The target was a DUF6150 family protein from Alteromonadaceae, and the binder was a 112-residue nanobody. The modelled site consisted mostly of strands and loops, with a little helix. All the structures and binding effects described here were computed, and none was measured.

Target sequence: MRVFQTFNQGEAHYIAYITQDVSQADLCVYITKNQGLAYGENRWFITNNKTQTDKTLFFGSRGSAQLVVCFVNSPALAGWQRNHPLQGKLCRF

Starting nanobody: EVQLVESGGGLVQAGGSLRLSCVASGIKVRDHQLAWYRQPPGNERDWVATINDDIILYADSVKGRFTVSRDNAKNTLYLQMNSLEPEDTATYYCWDNNNQIWGQGTLVTVSS

Computed backbone of the complex, before any changes:
Amino acid sequence: MRVFQTFNQGEAHYIAYITQDVSQADLCVYITKNQGLAYGENRWFITNNKTQTDKTLFFGSRGSAQLVVCFVNSPALAGWQRNHPLQGKLCRF
Amino acid sequence: EVQLVESGGGLVQAGGSLRLSCVASGIKVRDHQLAWYRQPPGNERDWVATINDDIILYADSVKGRFTVSRDNAKNTLYLQMNSLEPEDTATYYCWDNNNQIWGQGTLVTVSS
Repeated sequence: MRVFQTFNQGEAHYIAYITQDVSQADLCVYITKNQGLAYGENRWFITNNKTQTDKTLFFGSRGSAQLVVCFVNSPALAGWQRNHPLQGKLCRF
Repeated sequence: EVQLVESGGGLVQAGGSLRLSCVASGIKVRDHQLAWYRQPPGNERDWVATINDDIILYADSVKGRFTVSRDNAKNTLYLQMNSLEPEDTATYYCWDNNNQIWGQGTLVTVSS
């Protein structure tokens, strides 16, 4: 999915917390610079253009986050790590 | 052997600036997903920023104050910290996501 990072929490679709620890993550995400490879919820293309974004995220504190994310270095490692209320809904409007 | 060595920490007054360096060996910084994390005294390590190729993501708490950059020729990752606040007091760590390796950390103390 195409992701825009916002610094305005009120405009964000989701608040995420970033961790390095896969055991704490709800979702492992592979960041790609190829927009054609940003398929589904687990592969993100980061954009600076709000009009060409699927979702807008605020990267905040653990206490405010709806989603704990770990960035991974391979698409094969990307995916949901546990059942989560947002699973299947991240790309929906 | 992959090593990350942070430097540039120290004592600075609130409103001041500091630039941290992370010198890498055994990898090329341009080819890896790298990050800055910080650990305030008595607290968990918190994410500060991630760089992967030309993509840079920042934690909200450092928005507009901190800038990540790299020098591929010096194989070094930088964190420019401006408008420092006492809440920025922490040990700052460089992280190589590809190899899952930390640096030793560099202490930043911001006094009021």

Numbering runs sequentially along each chain rather than following an antibody scheme. The starting nanobody served as the working design, although the prediction could not place it reliably on the target.

Trial 1 made D53L in the binder's CDR2, and the result was inferior by the score. A short, negatively charged side chain became a larger hydrophobic one. Neither version had a dependable binding pose, so no particular contact could be blamed, and the aspartate stayed.

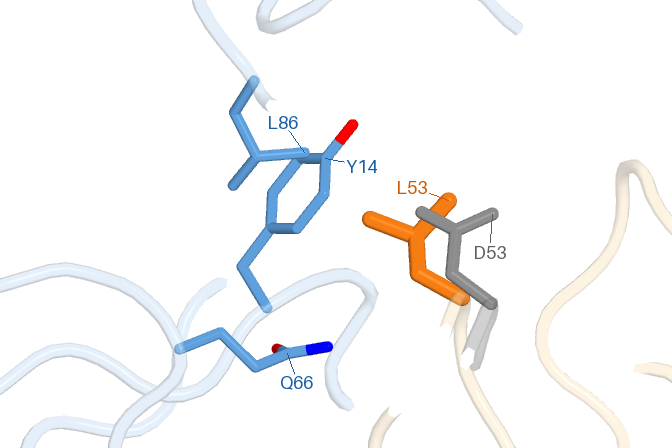
D53L near target Y14, Q66 and L86, with the old binder laid onto the new pose, the old side chain in gray, the new one in orange and target residues in blue. In every panel, a dashed line is a polar contact in that particular model; the discussion ignores those that don't recur across predictions.

Trial 2, I55V in CDR2, was predicted to be harmful. Valine kept the branched, hydrophobic character of isoleucine with one carbon fewer. The placement remained uncertain, leaving no trustworthy contacts to explain the drop.

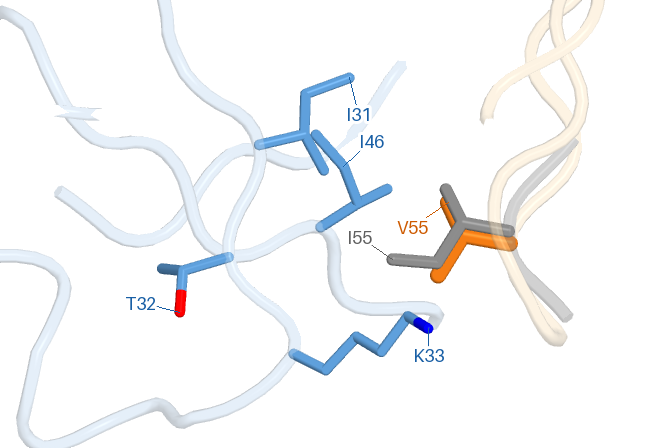
Binder I55V with target I31, T32, K33 and I46.

In trial 3, W95L in CDR3 came out inferior by the score. It exchanged a broad aromatic ring system for a smaller aliphatic group, but without a settled pose the cause was unclear.

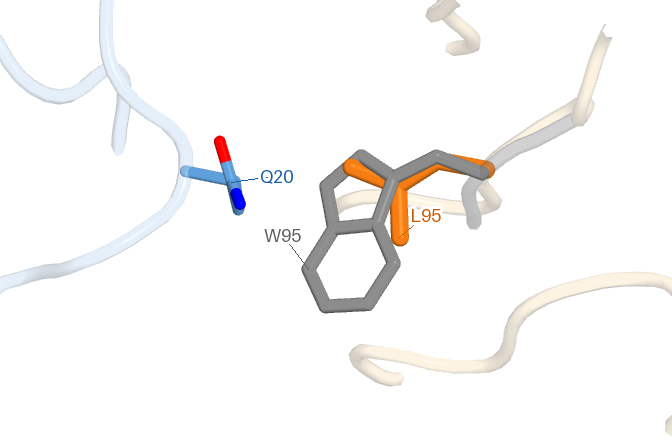
Binder W95L beside target Q20.

Trial 4 introduced N98G in CDR3, which was predicted to be harmful. Glycine removes the side-chain amide and loosens the backbone. Either might have mattered, but the models were too uncertain to say.

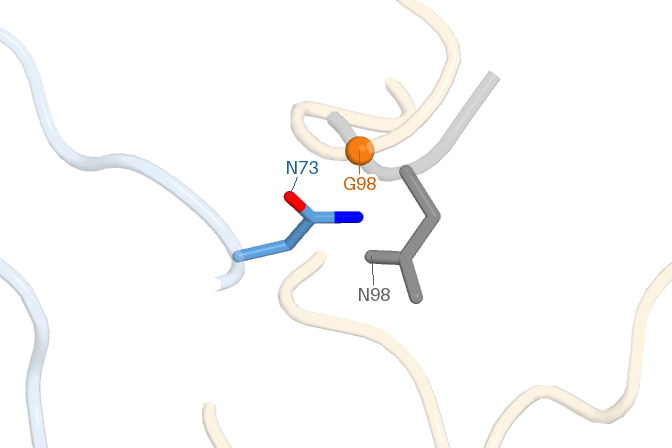
Binder N98G beside target N73.

L57Y, the CDR2 substitution in trial 5, was inferior by the score. Tyrosine added bulk, a flat ring and a hydroxyl, and the nanobody still found no convincing position on the target.

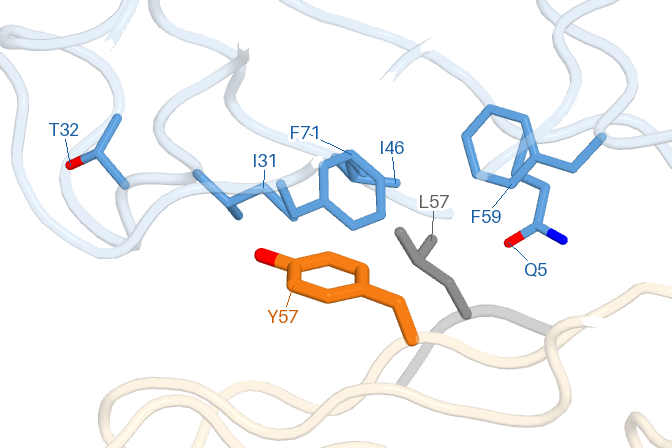
Binder L57Y with target Q5, I31, T32, I46, F59 and F71.

Trial 6 tested N99T in CDR3, and it was predicted to be harmful. One small polar residue replaced another, with no reliable interface to account for the result. The starting sequence remained the working design.

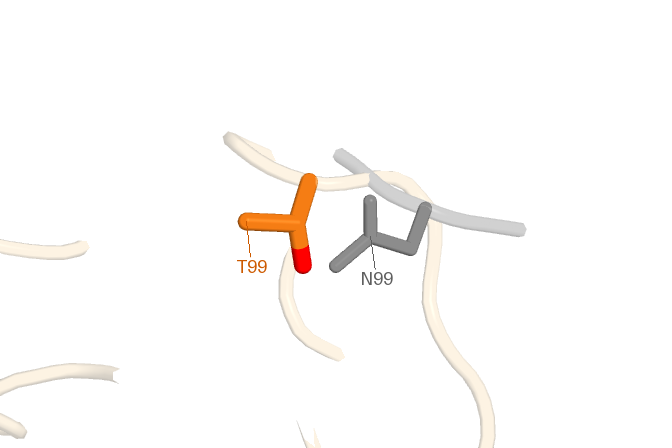
Binder N99T, with no target residue close enough to be drawn.

Trial 7 made Q100R in CDR3, which was far superior by the score. The nanobody now had a credible pose, in which R100 formed a hydrogen bond to the backbone of target Q20. Arginine is longer than glutamine and ends in a charged group with several hydrogen-bond donors, well suited to backbone carbonyls. That reach plausibly helped anchor CDR3. Q100R was carried into the working design.

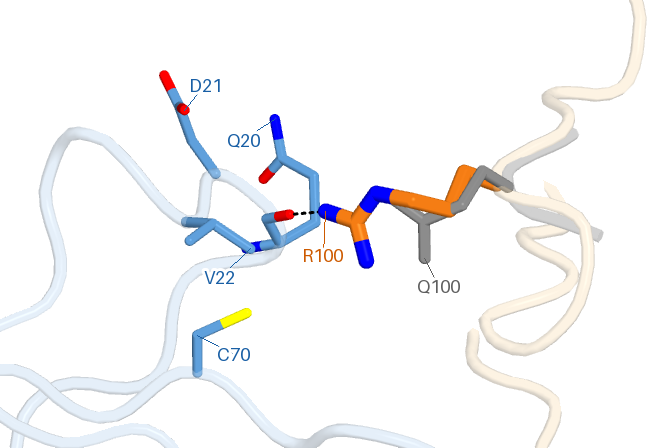
Binder Q100R with target Q20, D21, V22 and C70.

Trial 8 repeated W95L, now alongside R100, and it was predicted to be very harmful. In the working design, W95 lay against target Q20, the same residue whose backbone R100 bonded to. With leucine, the pose became unreliable. A tryptophan ring offers a wide, flat surface for a glutamine to rest on, which leucine probably could not replace. W95 was kept.

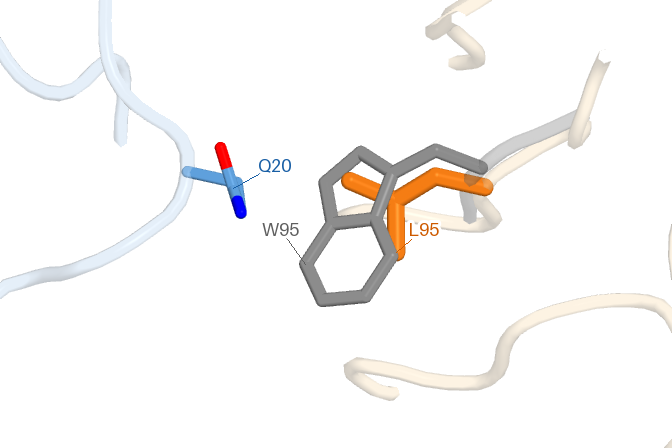
W95L in the R100-containing binder, beside target Q20.

In trial 9, D53S was far inferior by the score. Binder D53 had packed against target K33 and formed a salt bridge with it, whereas the serine variant could not be placed with confidence. Serine is polar but shorter and uncharged. Since uncharged leucine had also fared poorly here, the negative charge facing the lysine was the likely asset.

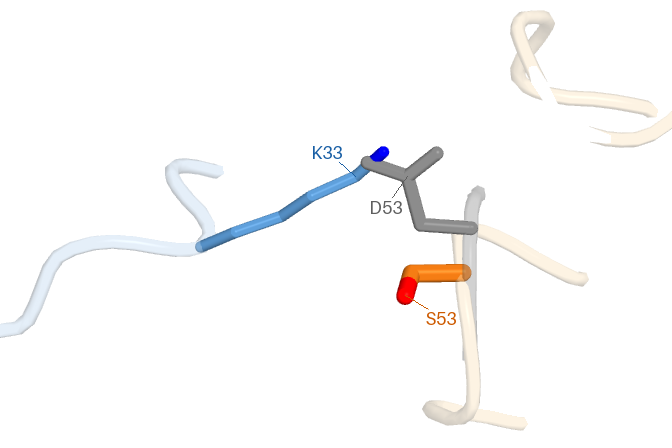
Binder D53S beside target K33.

Trial 10 brought L57E, a substitution predicted to be very harmful. Binder L57 had sat against target Q5, I46, F59 and F71, a largely hydrophobic patch. Glutamate left the complex without a dependable pose, probably because burying a carboxylate there would strip away its water without supplying an opposite charge. Leucine stayed.

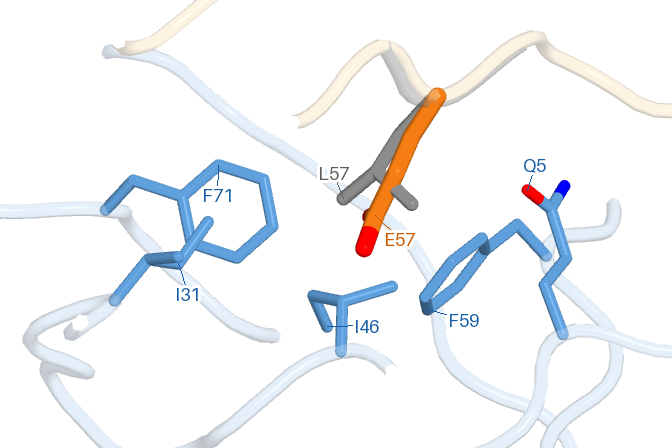
Binder L57E with target Q5, I31, I46, F59 and F71, the variant laid onto the earlier design's pose.

R100N, in trial 11, proved far inferior by the score. The arginine's hydrogen bond to the target Q20 backbone gave way to an uncertain placement of the whole nanobody. Asparagine can donate hydrogen bonds, but like the original glutamine it is neutral and shorter than arginine. The position therefore seemed to need length, positive charge or both.

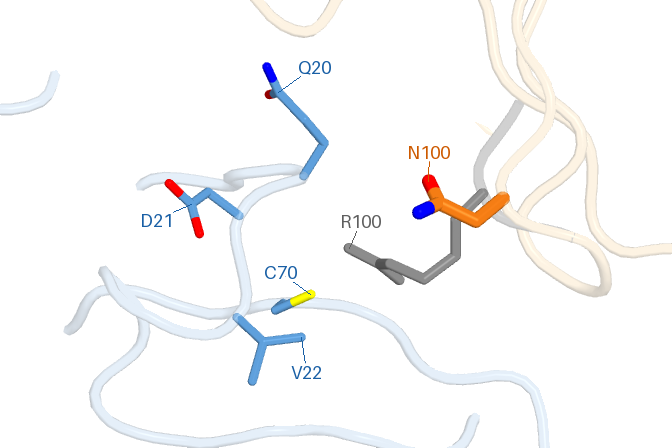
Binder R100N with target Q20, D21, V22 and C70.

Trial 12 made Q33M in the binder's CDR1, and it was predicted to be very helpful. The glutamine had only grazed target I31 and F71, while methionine packed properly against F71. The two side chains are similar in length, but methionine's flexible, nonpolar thioether probably suited the phenyl ring better than an amide did. Binder N97 and N98 also each gained a hydrogen bond to target N73, so some of the benefit may have come through CDR3. M33 joined R100 in the working design.

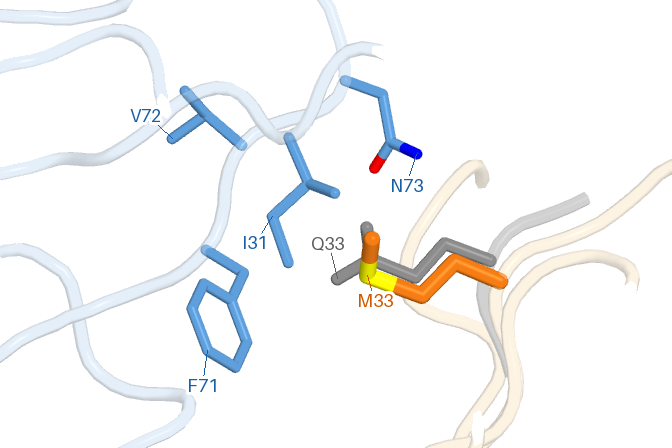
Binder Q33M with target I31, F71, V72 and N73.

Trial 13, N97A in CDR3, was inferior by the score. Binder N97 had hydrogen-bonded to the backbone of target F71 and to target N73. Alanine, with no polar side chain, kept no consistent contact.

The rest of the interface shifted too. Binder M33 gained packing on target V72 and N73, and binder W47 on target F71. Meanwhile, binder D46 lost its hydrogen bond to target Y17, and binder D53 and I55 lost their packing on target K33 and I46, respectively. The new packing apparently did not make up for these losses, and N97 was retained.

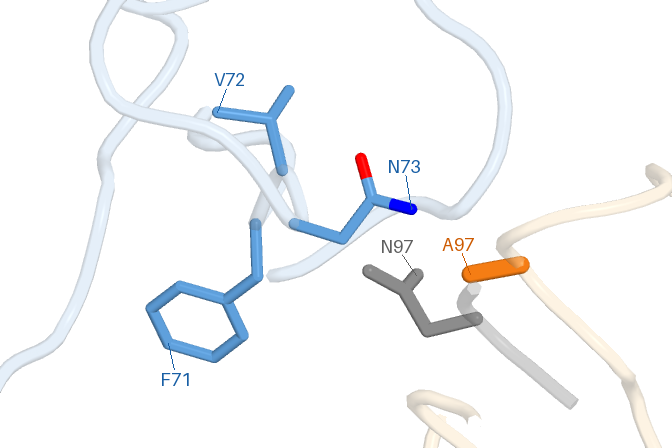
Binder N97A with target F71, V72 and N73.

In trial 14, T50Y in CDR2 was superior by the score. Threonine had just brushed target F71, whereas tyrosine packed against both I18 and F71. The larger ring probably filled space beside these hydrophobic residues that threonine could not reach.

Binder D46 also gained packing on target Y17, and R100 added a hydrogen bond to the target F71 backbone. In exchange, binder Y37 stopped packing on target Q20, binder D60 lost its backbone-to-backbone hydrogen bond with target F59, and N97 lost its bond to target N73. The balance was favorable, and the working design now carried M33, Y50 and R100.

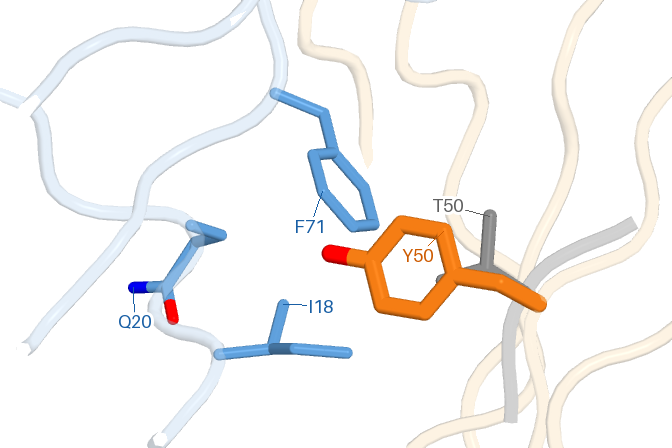
Binder T50Y with target I18, Q20 and F71.

Trial 15 tested L57G, which was predicted to be very harmful. Binder L57 had still been nestled among target Q5, I46, F59 and F71, and with glycine no reliable pose remained. Removing the side chain presumably left that patch uncovered and may also have loosened CDR2.

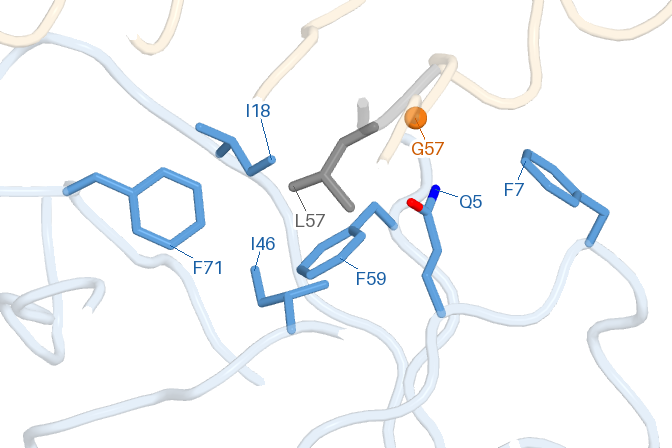
Binder L57G with target Q5, F7, I18, I46, F59 and F71.

With L57S in trial 16, the design was far inferior by the score. Leucine's packing on the same target patch again gave way to an uncertain pose, and a small, polar serine probably could not cover that surface. Together with glutamate, glycine and the less informative tyrosine result from the starting sequence, this suggested a preference for a medium-sized, nonpolar side chain. L57 was kept.

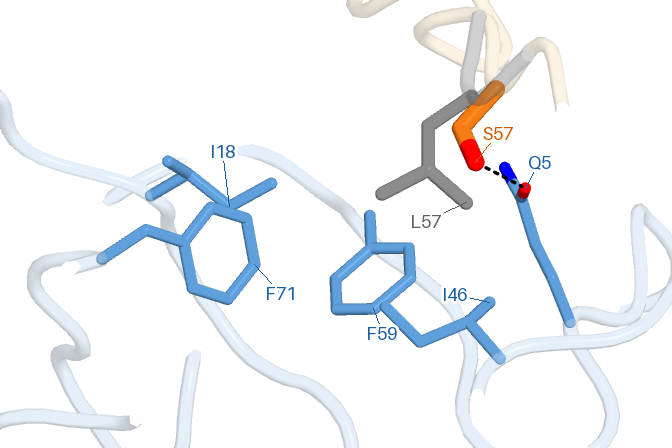
Binder L57S with target Q5, I18, I46, F59 and F71.

The best design overall was the one from trial 14, combining Q33M, T50Y and Q100R. It was far superior to the start by the score and had a confidently predicted interface.

Final nanobody: EVQLVESGGGLVQAGGSLRLSCVASGIKVRDHMLAWYRQPPGNERDWVAYINDDIILYADSVKGRFTVSRDNAKNTLYLQMNSLEPEDTATYYCWDNNNRIWGQGTLVTVSS

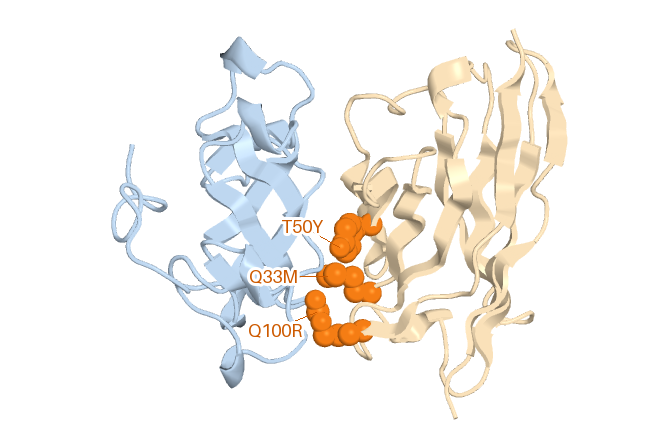
The whole final complex, with the target in pale blue, the binder in pale orange and the side chains that differ from the start as orange spheres.

For a binder to this site, the predictions favored close nonpolar packing around target F71 and its neighbors. That meant methionine at binder position 33 against target I31 and F71, an aromatic ring at 50 against target I18 and F71, and leucine at 57 against target Q5, I46, F59 and F71. Binder I55 extended this surface onto target I46.

They also favored a polar grip from CDR3. A long, positively charged arginine at 100 reached the backbones of target Q20 and F71, while tryptophan at 95 rested against Q20. Asparagine at 97 bonded to the target F71 backbone, and binder N98 packed on target N73 and bonded to it through its own backbone. Aspartate was preferred at binder position 53, next to target K33, although the final model showed only packing there and no salt bridge.

Other modelled contacts were never tested by substitution. Binder Y37 bonded to the target Q20 backbone, D46 to target Y17, and the backbone of Y58 to target Q5. Binder W47 packed on target I18 and F59, Y58 and K63 on target F7, D60 on target F58, and W102 on target Q20.

The predictions argued most strongly against a charged or very small residue at binder position 57, a neutral amide at 100, a smaller aliphatic residue at 95, and loss of the carboxylate at 53. To a lesser degree, they also disfavored removing the amide at 97.